# Substitutions in a minibinder against a MoaD family protein

A phenylalanine on one strand of the target, a MoaD family protein from Eggerthellaceae, offers its ring to two binder helices at once. Around it lie further hydrophobic side chains, several charged residues and the target's C-terminal tail. All structures and outcomes here are predictions; nothing has been measured.

Target sequence: MLVKFFATYRQIAGCKSCDVPAPQDVLALMEELSKRWPEFRNLILNEDGTDKGDDVIIMVNGRHIEHLEGVATPLTEQDYVAVTPLVAGG

Starting minibinder, 68 residues: SRREEVRRLFEEFVRHFERGEKREAQAHLIAFLFLASPEELRRYERYFRERYGPGAEAYYRLFRDALQ

That phenylalanine is Phe6. Helix 2 of the binder runs across the target's strands, while helix 4 reaches from the target's Val87 and Ala88 toward Ala7 and Arg10. Each step alters the current lead, initially the starting design, and is compared with it.

## F34I+Y59V

This pair leaves predicted binding about level. Binder Phe34, on helix 2, rests against the target's Asn61, Gly62, Tyr80 and Ala82, whereas isoleucine keeps only Tyr80. On helix 4, Tyr59 packs against target Ala88, and valine finds no steady partner. The design tolerates the lost contacts, though the two effects cannot be separated, and neither substitution is kept.

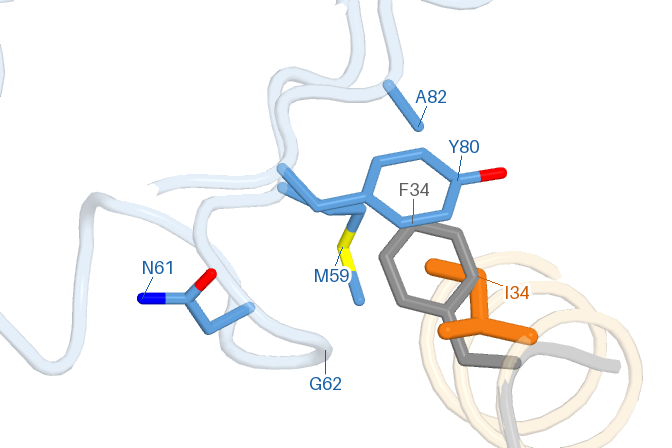
F34I with the old side chain in gray, the new one in orange, and target residues Met59, Asn61, Gly62, Tyr80 and Ala82 in blue. Only one of the repeated predictions is pictured each time, with dashes for its possible hydrogen bonds; a bond that most other predictions lack is treated as absent in the text.

## Q26F

Q26F brings a large predicted loss. Gln26, on binder helix 2, lies against the target's Ile57 and Leu86 and hydrogen bonds to Thr84 and the backbone of Pro85 and Val87. With phenylalanine, the complex cannot be modelled with confidence. A ring cannot replace the amide's hydrogen bonds, which probably help hold the target's tail.

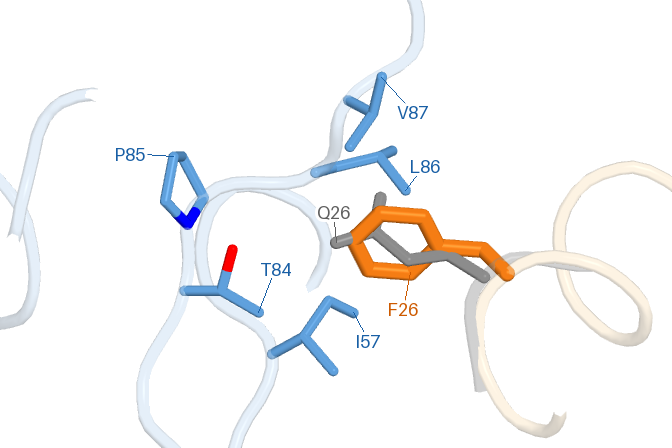
Q26F beside target Ile57, Thr84, Pro85, Leu86 and Val87.

## A31L

The A31L variant is expected to be a weaker binder. Ala31 on helix 2 only grazes the target's Met59 and Gly62, and leucine yields no reliable binding arrangement. The gap may be too shallow for a larger side chain.

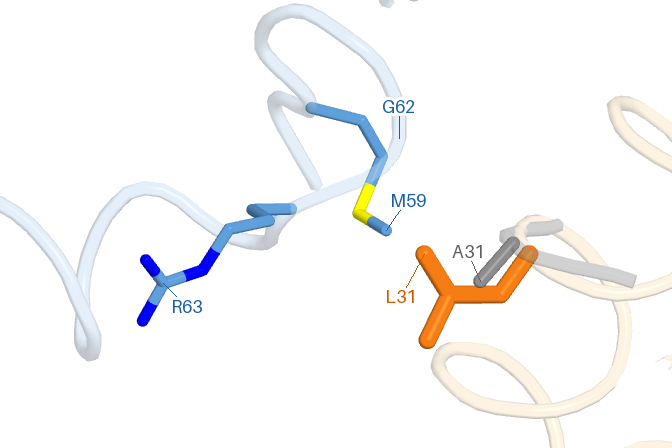
A31L near target Met59, Gly62 and Arg63.

## D65K

With D65K, the predicted loss is large. Asp65, on binder helix 4, packs against the target's Phe6 and Arg10 and hydrogen bonds to the backbone of Ala7. It also holds Arg10 through a salt bridge and a hydrogen bond from its own backbone. The lysine variant has no dependable placement, plausibly because it removes the carboxylate and puts positive charge beside the arginine.

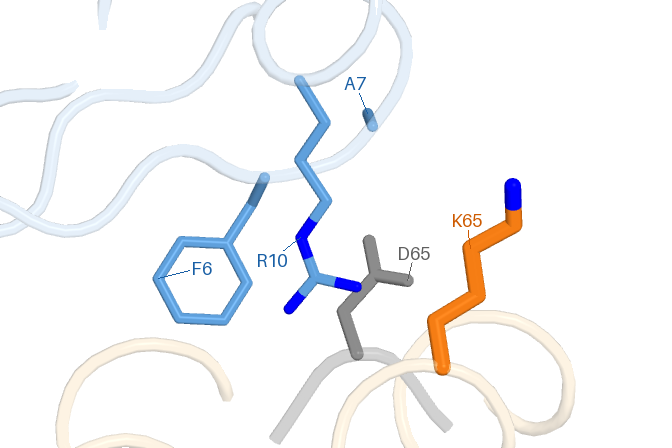
D65K with target Phe6, Ala7 and Arg10.

## D65S

Serine at the same position gives a predicted loss. Again, the binder cannot be placed confidently. Serine is small and polar but cannot form the salt bridge to target Arg10, suggesting that aspartate contributes something beyond the absence of repulsion.

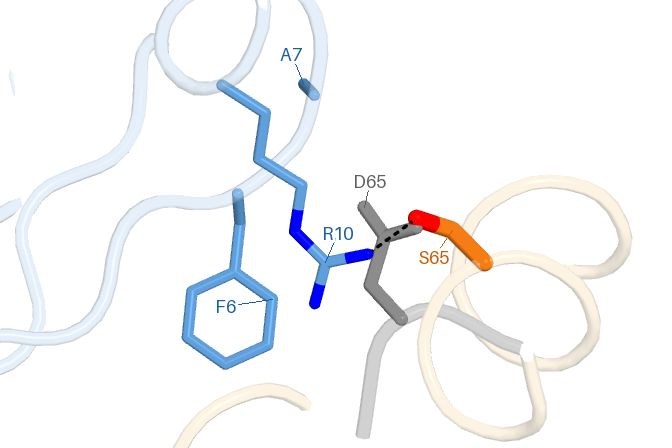
D65S with target Phe6, Ala7 and Arg10.

## Q68N

Q68N makes no appreciable difference to predicted binding. The binder's terminal loop residue hydrogen bonds to target Lys16 through its backbone, which asparagine does equally well. Elsewhere, binder Arg61 loses its hydrogen bond to target Gln11. The starting design remains the current lead.

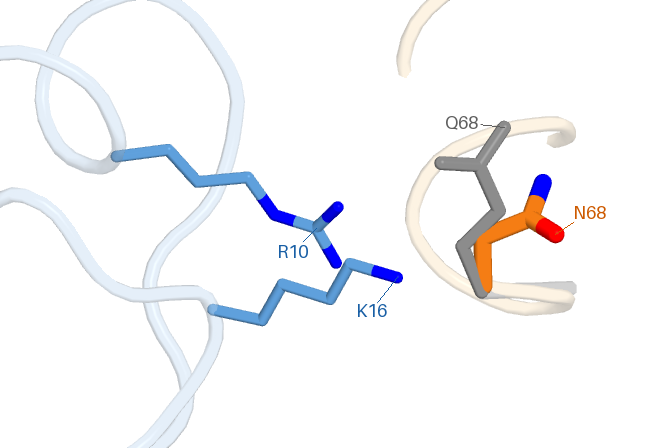
Q68N near target Arg10 and Lys16.

## A27I

A27I produces a large predicted gain. Ala27 on helix 2 touches the target's Met59 and His64; isoleucine keeps both and reaches Ile57 too. Its branched hydrocarbon probably fills space that the methyl group leaves open on this largely hydrophobic surface. The backbone of binder Asp65 also picks up a hydrogen bond to target Lys4. This variant becomes the current lead.

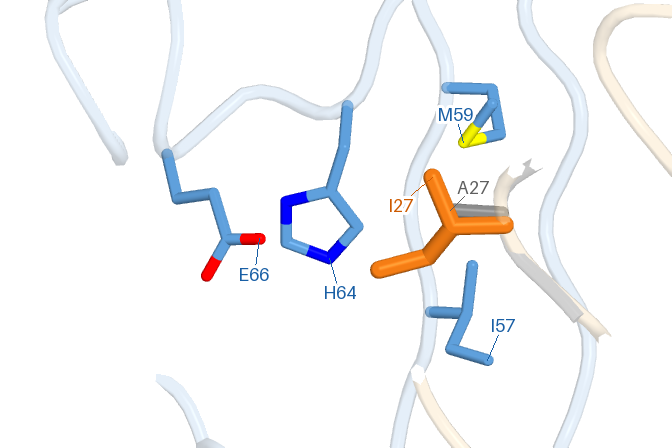
A27I among target Ile57, Met59, His64 and Glu66.

## L41I

Adding L41I gives what is expected to be a stronger binder. Position 41 is on helix 3, and neither side chain makes steady contact with the target, so the contacts do not explain the result. An effect on the binder's own packing is possible. The current lead now carries A27I+L41I.

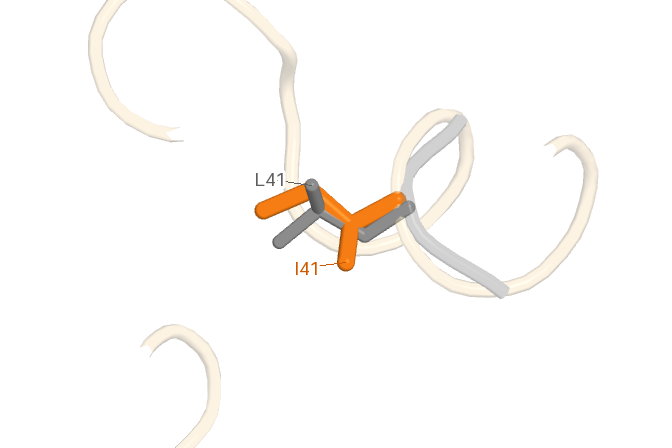
L41I, with no target residue near enough to be drawn.

## D65F

The D65F variant is expected to be a much weaker binder. Phenylalanine packs against the target's Ala7 and Arg10 and retains the backbone hydrogen bond to Arg10. Gone are the salt bridge, the hydrogen bonds to Ala7 and Lys4, and the packing on Phe6. Along helix 4, binder Tyr59, Arg61 and Ala66 also lose contacts with target Gly89, Ala7 and Lys4, respectively. With positive, small polar and aromatic replacements all scoring below aspartate, the missing carboxylate is the likeliest common cause.

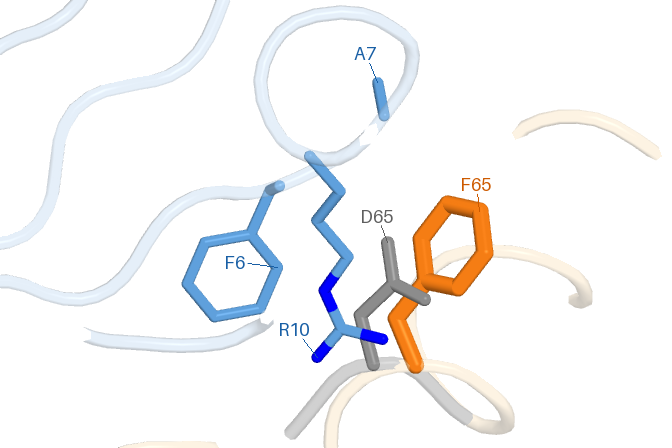
D65F with target Phe6, Ala7 and Arg10.

## L62I

Predicted binding holds steady with L62I. Both isomers pack from helix 4 against the target's Phe6 and Val87, so this spot seems to accept either branching pattern. Binder Arg23 gains packing against target Asp54, but the substitution is not kept.

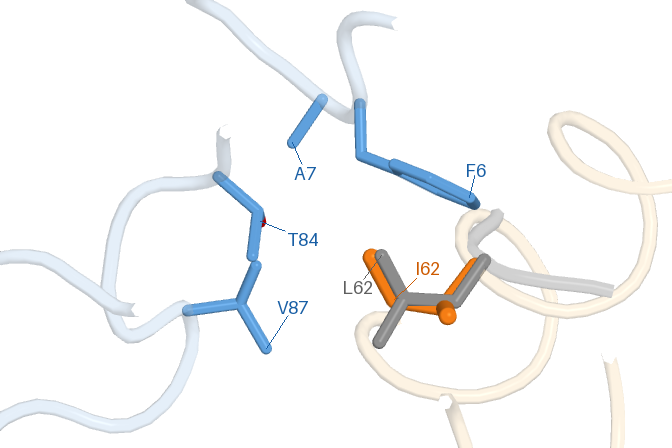
L62I near target Phe6, Ala7, Thr84 and Val87.

## Q68N

On the current lead, Q68N is predicted to be neutral. Here binder Gln68 only brushes the target's Lys4, Arg10 and Lys16, while asparagine makes the backbone hydrogen bond to Lys16. That bond at the chain's end seems to add little, and glutamine stays.

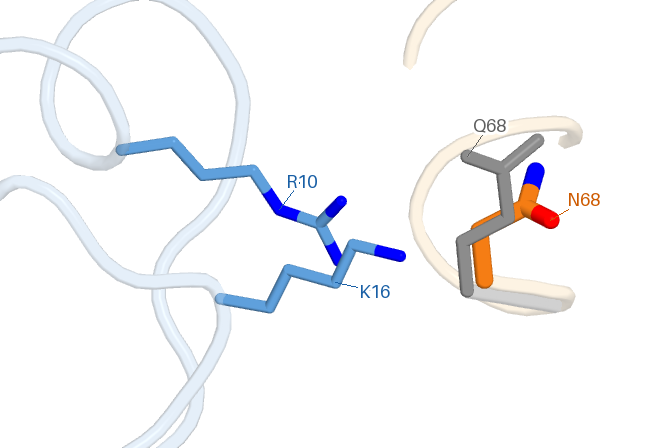
Q68N beside target Arg10 and Lys16.

## F34Q

F34Q leads to a predicted loss. In the current lead, binder Phe34 covers the target's Asn61, Gly62 and Tyr80. Glutamine keeps the latter two and hydrogen bonds to the backbone of Gly62, while binder Lys22 and Ala31 gain contacts with target Gly89 and Gly62, respectively. These additions evidently fall short. Since isoleucine was tolerated here, albeit alongside Y59V, hydrophobic character may matter more than the ring itself.

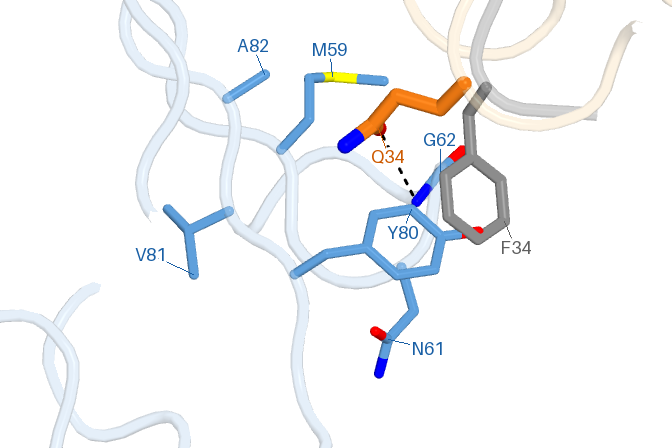
F34Q near target Met59, Asn61, Gly62, Tyr80, Val81 and Ala82.

## E24R

Neither a gain nor a loss is predicted for E24R. Glu24 on helix 2 sits near the like charge of target Glu66, and arginine turns that into a salt bridge; binder Arg23 also gains packing on target Asp54. Water may screen the pair enough to make its charges unimportant. The current lead keeps glutamate.

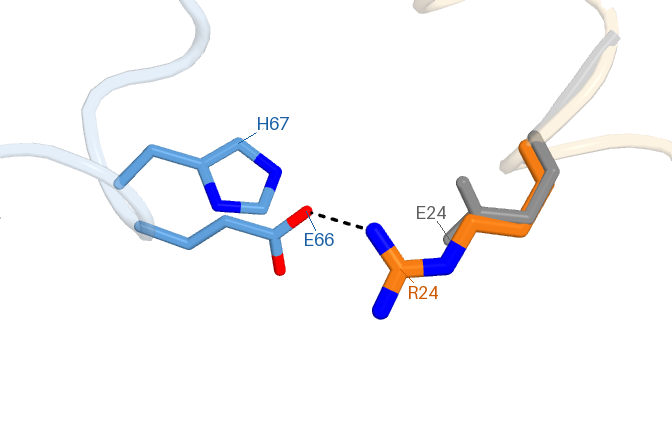
E24R near target Glu66 and His67.

## E57R

E57R leaves the prediction essentially unchanged. Neither side chain at this helix 4 position has a steady target partner. Binder Glu24 is no longer close to target Glu66, but removing that repulsion again shows no clear benefit, and the substitution is dropped.

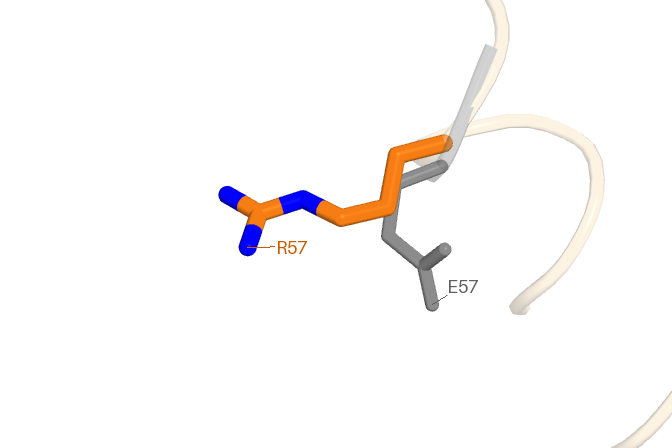
E57R, with no target residue within drawing range.

## R23N

A large predicted loss follows R23N. In the current lead, Arg23 on helix 2 hydrogen bonds to the target's His64 and forms a salt bridge with Glu66. Asparagine, shorter and neutral, makes only glancing contact with target Asp54, Ile57 and Leu86. Binder Lys22 gains packing and a hydrogen bond at target Ala88, and binder Tyr59 shifts from Gly89 to Ala88. Arginine's reach and charge probably matter more than these adjustments along the tail.

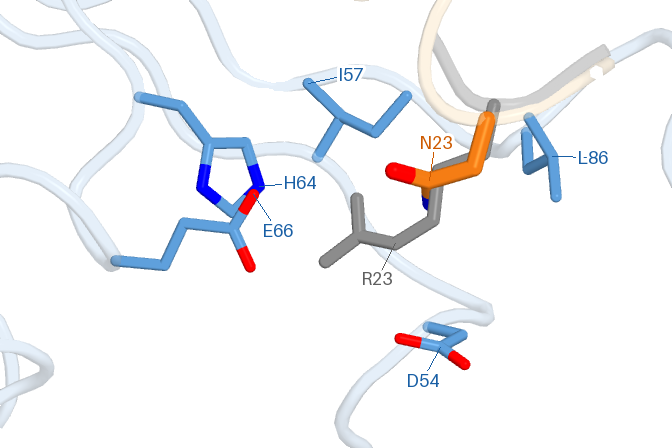
R23N among target Asp54, Ile57, His64, Glu66 and Leu86.

## A31M

With A31M, the design is expected to be a much weaker binder. Methionine packs against target Met59, which alanine scarcely reaches, but binder Ile27 loses its own contact with that residue. Together with the leucine result, this suggests that bulk at position 31 disturbs the seating of helix 2.

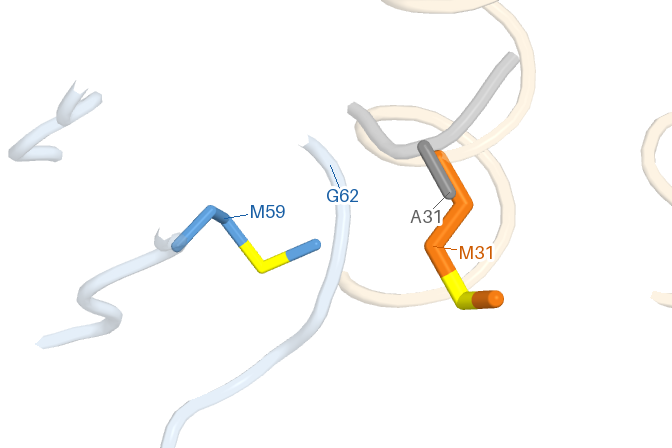
A31M beside target Met59 and Gly62.

## I30M+Q68N

Together, these substitutions give a predicted gain. Ile30 on helix 2 packs against the target's Phe6 and Met59, and the longer, flexible methionine extends to Thr84 as well. Binder Asn68 makes the backbone hydrogen bond to target Lys16. Binder Ala66 gains contact with Phe6, while Ile27 gives up target Ile57 and Met59. Q68N alone was neutral on this same lead, which points toward Met30, although I30M is not tested alone and the two may cooperate. Both enter the current lead.

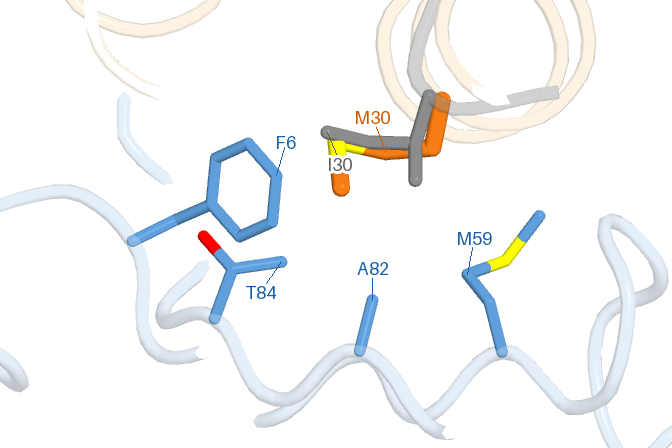
I30M with target Phe6, Met59, Ala82 and Thr84.

## L62I

With Met30 in place, L62I again leaves predicted binding about the same. Isoleucine preserves leucine's packing against the target's Phe6 and Val87, and the current lead keeps leucine.

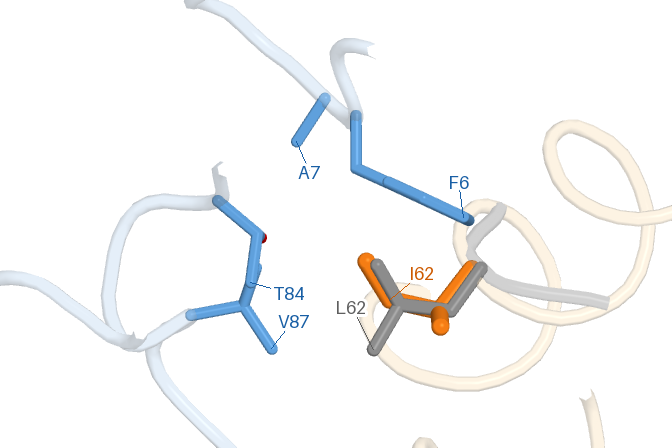
L62I beside target Phe6, Ala7, Thr84 and Val87.

## The resulting design and what the target wants

The best design carries A27I+I30M+L41I+Q68N. It is expected to be a much stronger binder than the starting design, and its interface is modelled with confidence.

Final sequence: SRREEVRRLFEEFVRHFERGEKREAQIHLMAFLFLASPEEIRRYERYFRERYGPGAEAYYRLFRDALN

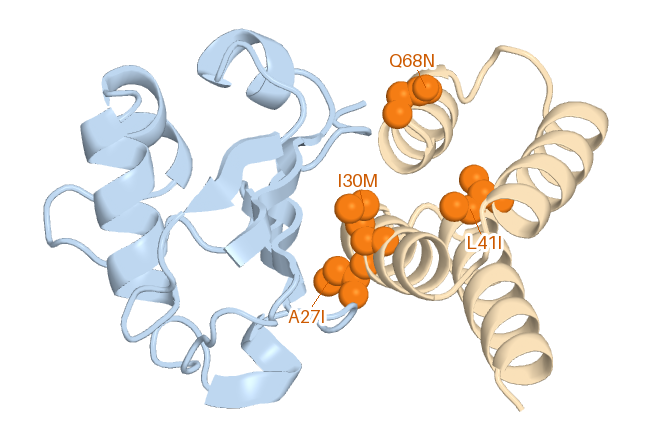
The whole final complex, with the target in pale blue, the binder in pale orange and side chains that differ from the start as orange spheres.

The predictions favor a hydrophobic center over the target's Phe6, Met59 and Val87, supplied by methionine at binder position 30 and leucine or isoleucine at 62. Binder position 27 does better with isoleucine than alanine, ending up against target His64, and position 34 suits a hydrophobic side chain beside target Tyr80. Away from the interface, isoleucine is favored at binder position 41 for reasons that remain unclear.

Three polar binder residues appear to anchor this center. Gln26 hydrogen bonds to the target's Thr84 and tail backbone, Asp65 pairs with target Arg10 and the Ala7 backbone, and Arg23 engages target Asp54, His64 and Glu66. The predictions argue against giving up these interactions, enlarging binder Ala31 or putting glutamine at 34. Reversing the charge at binder position 24 or 57 offers no clear predicted gain.